Side-chain replacements in a nanobody against a YdhG-like protein

The target was a YdhG-like domain-containing protein from Acetobacterium bakii.

Target sequence: MDKKAIKFESIDEYINQFPNEIQEKLTQLRETIQSAAPQAQEKISYQMPTFYFHGNLVHFAAYKNHIGFYPTPAGIEKFHKQLTAYKHAKGSIQFPMDEPLPLDLIAEMVRARIVENERKASYKKNKE

Starting nanobody, numbered sequentially rather than by an antibody scheme: QVQLVETGGGLVQPGGSLKLSCAASGSFDILPSMGWYRQAPGKQRELVATMYISYRTYSEDSVKGRFTISRDNAKNTVYLQMNSLKPEDTAVYYCNAESLFDDGKEYWGQGTQVTVSS

In silico complex, binder last:
Amino acid sequence: MDKKAIKFESIDEYINQFPNEIQEKLTQLRETIQSAAPQAQEKISYQMPTFYFHGNLVHFAAYKNHIGFYPTPAGIEKFHKQLTAYKHAKGSIQFPMDEPLPLDLIAEMVRARIVENERKASYKKNKE
Amino acid sequence: QVQLVETGGGLVQPGGSLKLSCAASGSFDILPSMGWYRQAPGKQRELVATMYISYRTYSEDSVKGRFTISRDNAKNTVYLQMNSLKPEDTAVYYCNAESLFDDGKEYWGQGTQVTVSS
Repeated sequence: MDKKAIKFESIDEYINQFPNEIQEKLTQLRETIQSAAPQAQEKISYQMPTFYFHGNLVHFAAYKNHIGFYPTPAGIEKFHKQLTAYKHAKGSIQFPMDEPLPLDLIAEMVRARIVENERKASYKKNKE
Repeated sequence: QVQLVETGGGLVQPGGSLKLSCAASGSFDILPSMGWYRQAPGKQRELVATMYISYRTYSEDSVKGRFTISRDNAKNTVYLQMNSLKPEDTAVYYCNAESLFDDGKEYWGQGTQVTVSS
């Protein structure tokens, strides 16, 4: 169900609101996700950059001192050993703003999300 | 599964104030939106205010300047500070949240009654 008052209509609009240093980091993240998920659609959900491929794939947002990355609880659980250096919860990871993004790990997480979304979509079709 | 529990309703005189609270519990990690709806007798449920995890907000025109939504993301709790209450604010207030990983599934609380009367 759509909430009223969506401010951003694109990831470009979202990124443009930030200072240049943050824009560069968000662009790195966006491009890494695009490269890992070339068939995913970009959109805005819950006022956050979102990638969609057979359902919501990942989300991200910039905060004062970190970038929040939201690869779903299953995505977090699968990679929990590689995430020990970061604050994370069941469905969220915090990447410190003053450190380089772990772009290879992010790409691995996105590719795992693609496989899972494809598997769920294939399972639903076989049950029809 | 997400459970929402509202508190803070009650009877108040016109011009008075109340603060509603809604705590989310259960099996979840991220609720990208939490907010408040209300339903007066004989009327449809209407959106009052919503707050996103980014802390951006929306409020209906009829409550702007009087109601303030706030959120504690660490506690998964949303609040509605209601000031300058009017008789037309009388309604059952429902907490609403959407879950990111259940295809945007909405969850609703049981509601809390707010009555503004002399």

All structures and changes in binding were computed, not measured.

The first design combined Ile30→Pro in the binder's CDR1 loop with Arg56→Gly in CDR2. Versus the starting nanobody, the initial reference, it was predicted to bind about equally well. Neither molecule could be placed reliably on the target, so there were no contacts to compare, and the reference stayed.

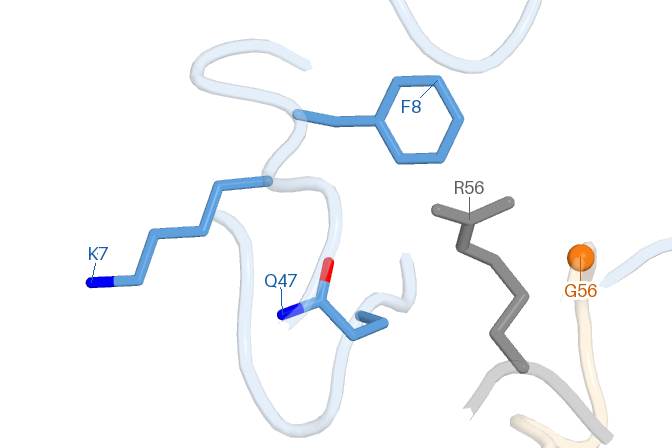
Arg56→Gly, with the old side chain in gray, the new residue in orange, and target Lys7, Phe8 and Gln47 in blue. In every panel, a dashed line is a polar contact in that particular model; the discussion ignores those that don't recur across predictions.

With Ser54→Gly in CDR2 and Leu100→Glu in CDR3, the binder was expected to hold the target less firmly. Its placement remained uncertain. Glycine can loosen a loop and glutamate put a charge where a hydrophobic group had been, so either could have been responsible. Both were dropped.

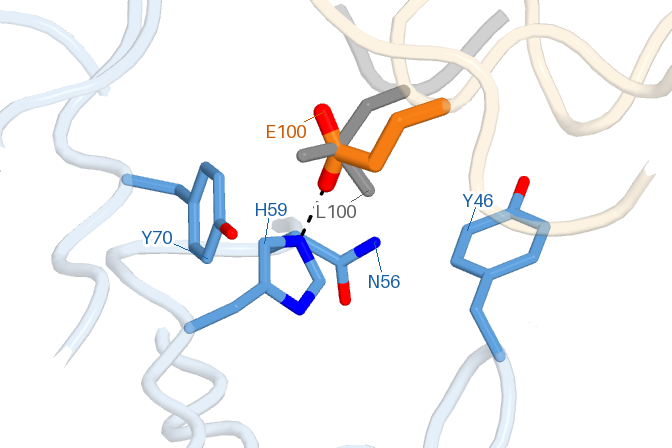
Leu100→Glu, with target Tyr46, Asn56, His59 and Tyr70.

The next design carried Asp29→Glu in CDR1 and Phe101→Ser in CDR3; predicted affinity decreased relative to the reference. One replacement lengthened an acidic side chain and the other removed an aromatic ring, but no dependable structure explained the loss. Neither was kept.

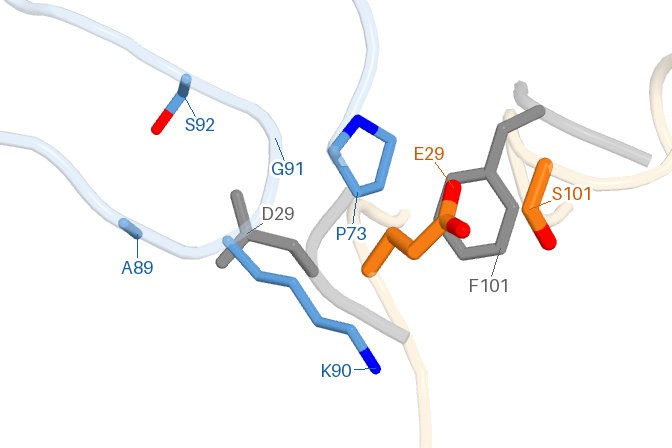
Asp29→Glu and Phe101→Ser, with target Pro73, Lys90, Gly91 and Ser92.

According to the prediction, Arg56→Asn alone made the binder better at holding the target. The complex now had a well-defined arrangement, with binder Asn56 resting against target Gln47. A shorter, neutral amide may have suited this lysine-rich target better than a long, positive arginine. This design became the reference.

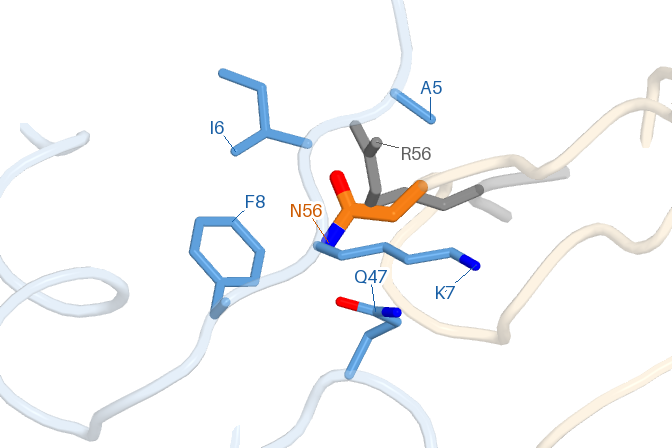
Arg56→Asn, with target Ala5, Lys7, Phe8 and Gln47.

Versus that reference, a design with Pro32→Gly in CDR1 and Asp103→Glu in CDR3 was predicted to bind better. Binder Pro32 had leaned on target Tyr46, which glycine only grazed. Binder Asp103 had lacked a steady partner, whereas the longer glutamate formed a salt bridge with target Lys43.

The binder also shifted, bringing its Ile53, Ser54 and Tyr58 against target Tyr70, Met48 and Ala5, respectively, while its Glu98 lost a hydrogen bond to target Tyr46. Added reach, a more flexible CDR1 or both may have helped. The pair was carried forward.

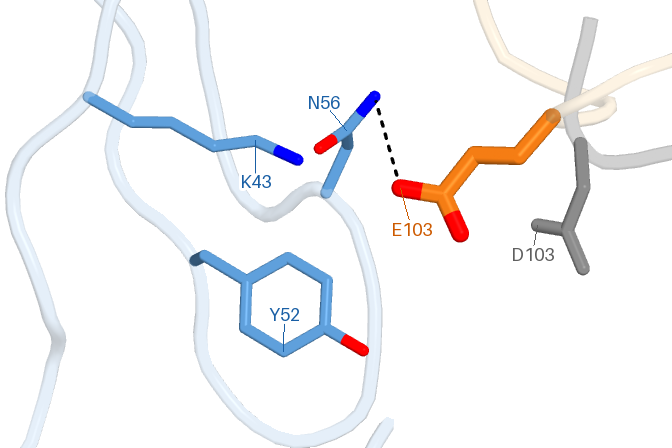
Asp103→Glu, with the old binder laid onto the new pose, near target Lys43, Tyr52 and Asn56.

With Ser54→Asn, the modelled binder held the target about as firmly. Asparagine kept serine's contact with target Met48, added target Tyr63 and hydrogen-bonded to the backbone of target Gln47. Binder Asn56 also gained a hydrogen bond to that glutamine. The new bonds may only have repaid the cost of stripping water from polar groups, and serine stayed.

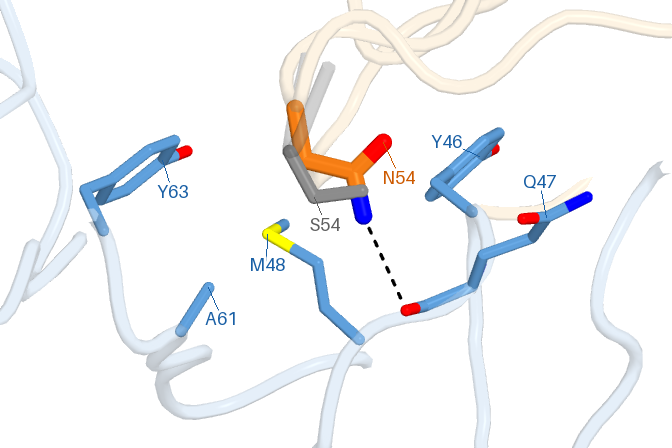
Ser54→Asn, with target Gln47, Met48 and Tyr63.

Tyr52→Gln was then made in the binder's CDR2; computed affinity roughly matched the reference. Glutamine still lay against target Tyr46 and Gln47, but lacked tyrosine's contact with target Lys4 and its hydrogen bond to the backbone of target Ala5. Binder Ser33 gained contact with target Tyr46, perhaps compensating. The ring seemed dispensable here, but the reference was unchanged.

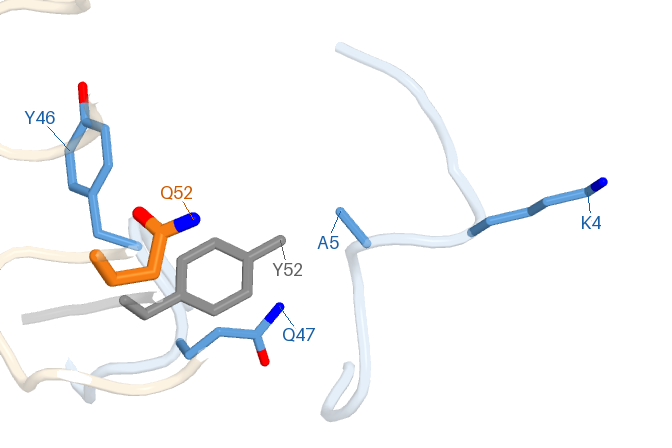
Binder Tyr52→Gln, with target Lys4, Ala5, Tyr46 and Gln47.

According to the prediction, Ser33→Thr in CDR1 together with Leu100→Tyr made the binder far worse at holding the target. Binder Ser33 had hydrogen-bonded to target Lys4, and binder Leu100 had nestled among target Tyr46, His59 and Tyr70. Afterwards, the binder could no longer be positioned reliably. Tyrosine may have been too bulky for that aromatic cluster, although threonine's extra methyl could also have interfered. Both were discarded.

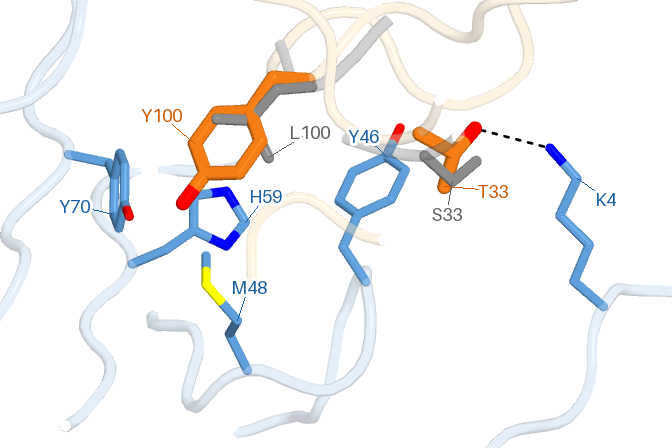
Leu100→Tyr and Ser33→Thr, with target Lys4, Tyr46, Met48, His59 and Tyr70.

Versus the reference, the Ile53→Val design was predicted to bind about equally well. In CDR2, isoleucine had touched target Met48 and Tyr70 while its backbone hydrogen-bonded to target Tyr63. Valine, one carbon smaller, kept only the methionine contact, suggesting that the others contributed little. Isoleucine was retained.

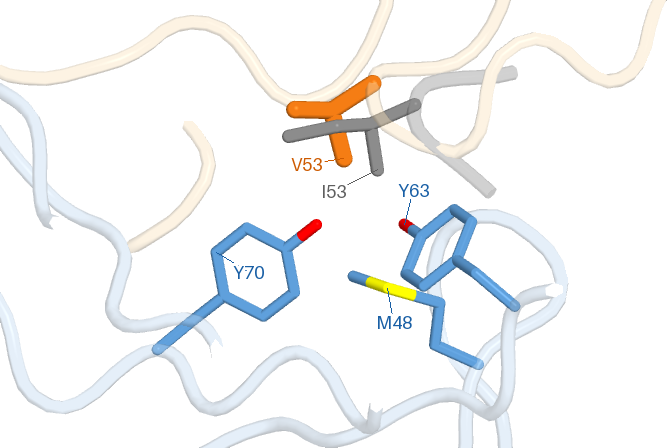
Ile53→Val, with target Met48, Tyr63 and Tyr70.

With Ser33→Asp, the binder was expected to hold the target less firmly. Serine's hydrogen bond to target Lys4 gave way to contacts with target Lys3 and Tyr46, without a salt bridge. Binder Asp29 gained contacts along target Ala89 to Gly91, but binder Tyr52, Ser54 and Tyr58 lost their packing against target Tyr46, Met48 and Ala5, respectively. The added charge may have unsettled CDR2 despite the nearby lysines, and it was not kept.

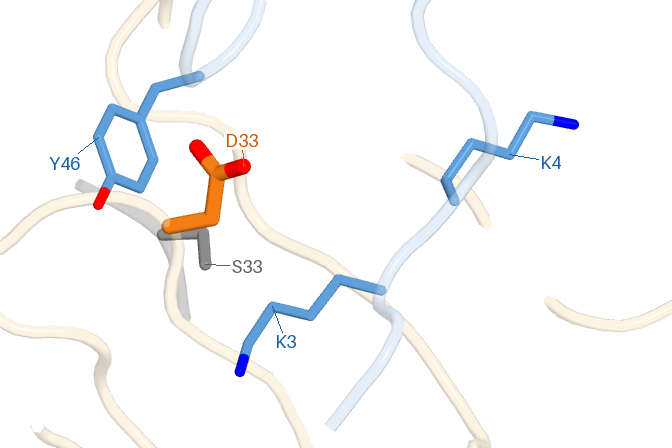
Ser33→Asp, with target Lys3, Lys4 and Tyr46.

Another design carried Ser54→Thr; predicted affinity increased relative to the reference. Both residues sat against target Met48, and binder Glu98 regained its hydrogen bond to target Tyr46. Threonine keeps the hydroxyl and adds a methyl branch, which may have fitted the methionine more snugly or steadied the loop in a way asparagine had not. This became the reference.

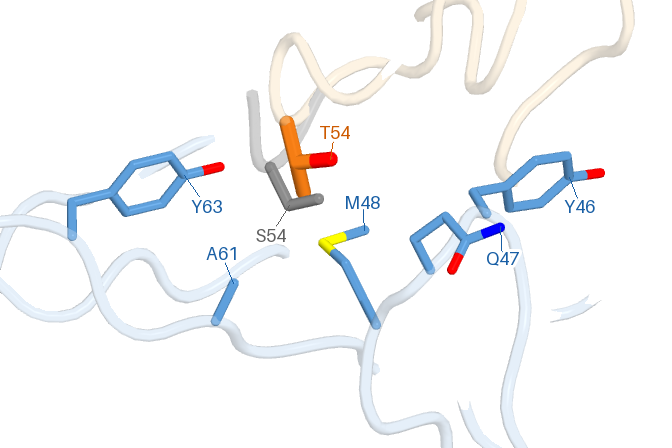
Ser54→Thr, with target Tyr46, Met48 and Tyr63.

According to the prediction, Tyr58→Leu in CDR2 with Ser99→Asp in CDR3 made the binder far better at holding the target. Tyrosine had touched target Ala5, whereas leucine met target Met1, a suitably hydrophobic partner. Binder residue 99 kept its backbone hydrogen bond to target Tyr46.

Elsewhere, binder Asp29 settled against target Gly91 and gained hydrogen bonds to the backbone of target Lys90 and Gly91. Binder Phe28 and Glu98 lost hydrogen bonds to target Lys90 and Tyr46, respectively, and binder Phe101 left target Asn56. The benefit may have come from this wider rearrangement, and neither replacement could be credited alone. Both entered the reference.

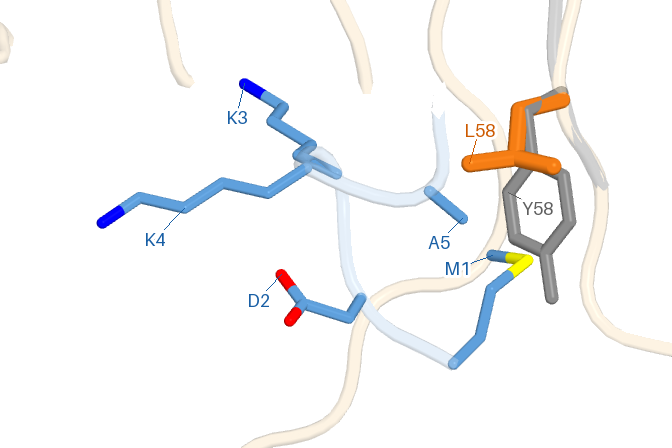
Tyr58→Leu, with target Met1 through Ala5.

Versus the updated reference, the Thr54→Pro design was predicted to bind worse. Proline still touched target Met48, and added contact with target Tyr70 and a backbone hydrogen bond to target Tyr63. Binder Ser33 and Glu98 gained interactions with target Tyr46. However, binder Ser33 and Tyr52 lost hydrogen bonds to target Lys3, and binder Leu47 left target Met1. The rigid ring may have bought local contacts at the expense of the target's N-terminal segment. Threonine stayed.

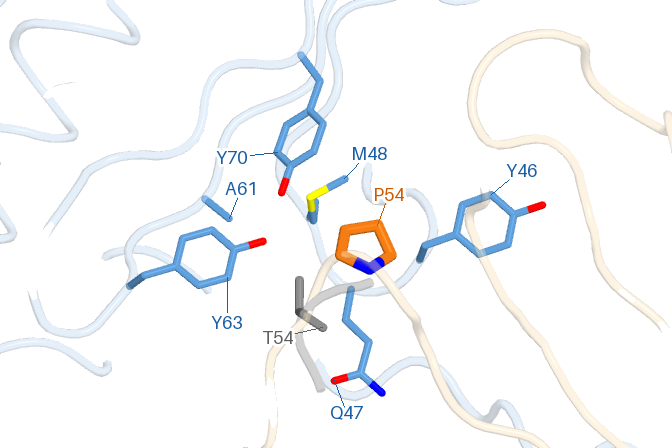
Thr54→Pro, with target Met48, Tyr63 and Tyr70.

With Asp29→Ser and Asn56→Gly, the modelled binder held the target far less firmly. Aspartate had hydrogen-bonded to the backbone of target Lys90, Gly91 and Ser92, and to that serine's side chain; its replacement merely rested on target Pro73. Glycine scarcely reached target Gln47, asparagine's former partner. Despite some gains elsewhere, binder Ile30, Ser33 and Tyr55 also lost interactions. Losing a carboxylate suited to backbone NH groups was a plausible cause, but glycine could have contributed. Both were rejected.

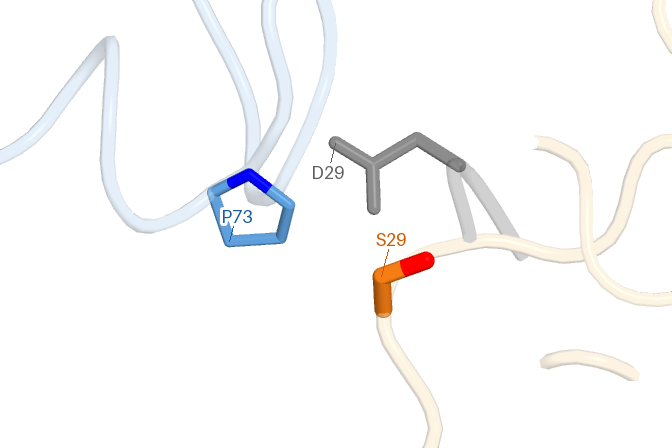
Asp29→Ser, with the old binder laid onto the new pose, near target Pro73.

Thr54→Ser was paired with Leu58→Phe; computed affinity decreased relative to the reference. Serine only brushed target Met48 and its surroundings, while phenylalanine gave up leucine's contact with target Met1 and hardly reached target Ala5. Binder Ser33, Leu47 and Thr50 all lost interactions with target Lys3. Either replacement might have loosened the fit, and neither was kept.

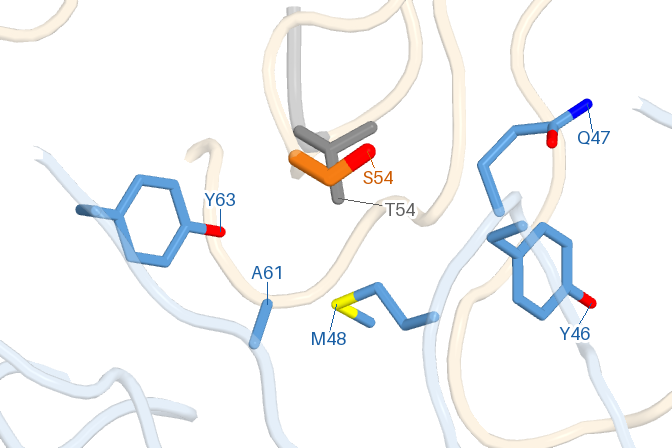
Thr54→Ser, with target Tyr46, Gln47, Met48 and Tyr63.

The best design overall carried Pro32→Gly, Ser54→Thr, Arg56→Asn, Tyr58→Leu, Ser99→Asp and Asp103→Glu, and was predicted to bind far better than the starting nanobody.

Final sequence: QVQLVETGGGLVQPGGSLKLSCAASGSFDILGSMGWYRQAPGKQRELVATMYITYNTLSEDSVKGRFTISRDNAKNTVYLQMNSLKPEDTAVYYCNAEDLFDEGKEYWGQGTQVTVSS

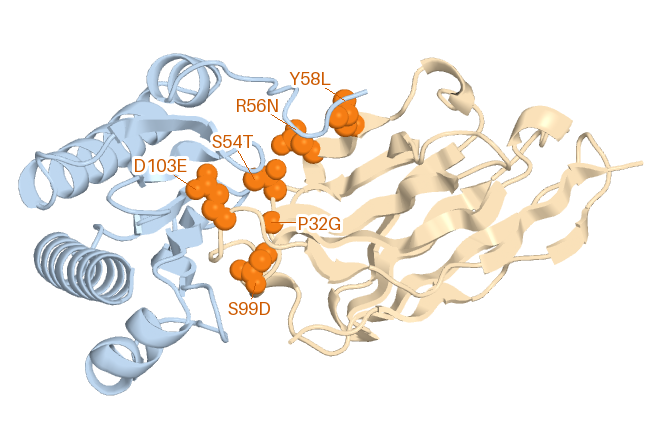
The whole final complex, with the target pale blue, the binder pale orange and side chains that differ from the start as orange spheres.

Taken together, the predictions favored a hydrophobic center, with binder Ile53, Leu100 and Phe101 covering the target surface around Tyr46, Met48, His59 and Tyr70. Acidic side chains flanked it, binder Asp29 at the target's Lys90 to Ser92 loop and binder Glu103 at target Lys43. Binder Leu47 and Leu58 met target Met1, while binder Ser33, Asn96 and Glu98 gave target Lys3 polar partners. The clearest individual preferences on the binder were a small, branched threonine at 54 and a neutral amide at 56; Gly32, Leu58, Asp99 and Glu103 were supported only in pairs. Glutamine at 52 and valine at 53 were tolerated.

The predictions disfavored aspartate at binder position 33 and proline at 54. Paired replacements also cautioned, less certainly, against charge or extra bulk at 100, losing the ring at 101, an aromatic at 58 and altering Asp29. Added contacts alone were a poor guide, especially when the hold on the target's N-terminal segment was given up in exchange.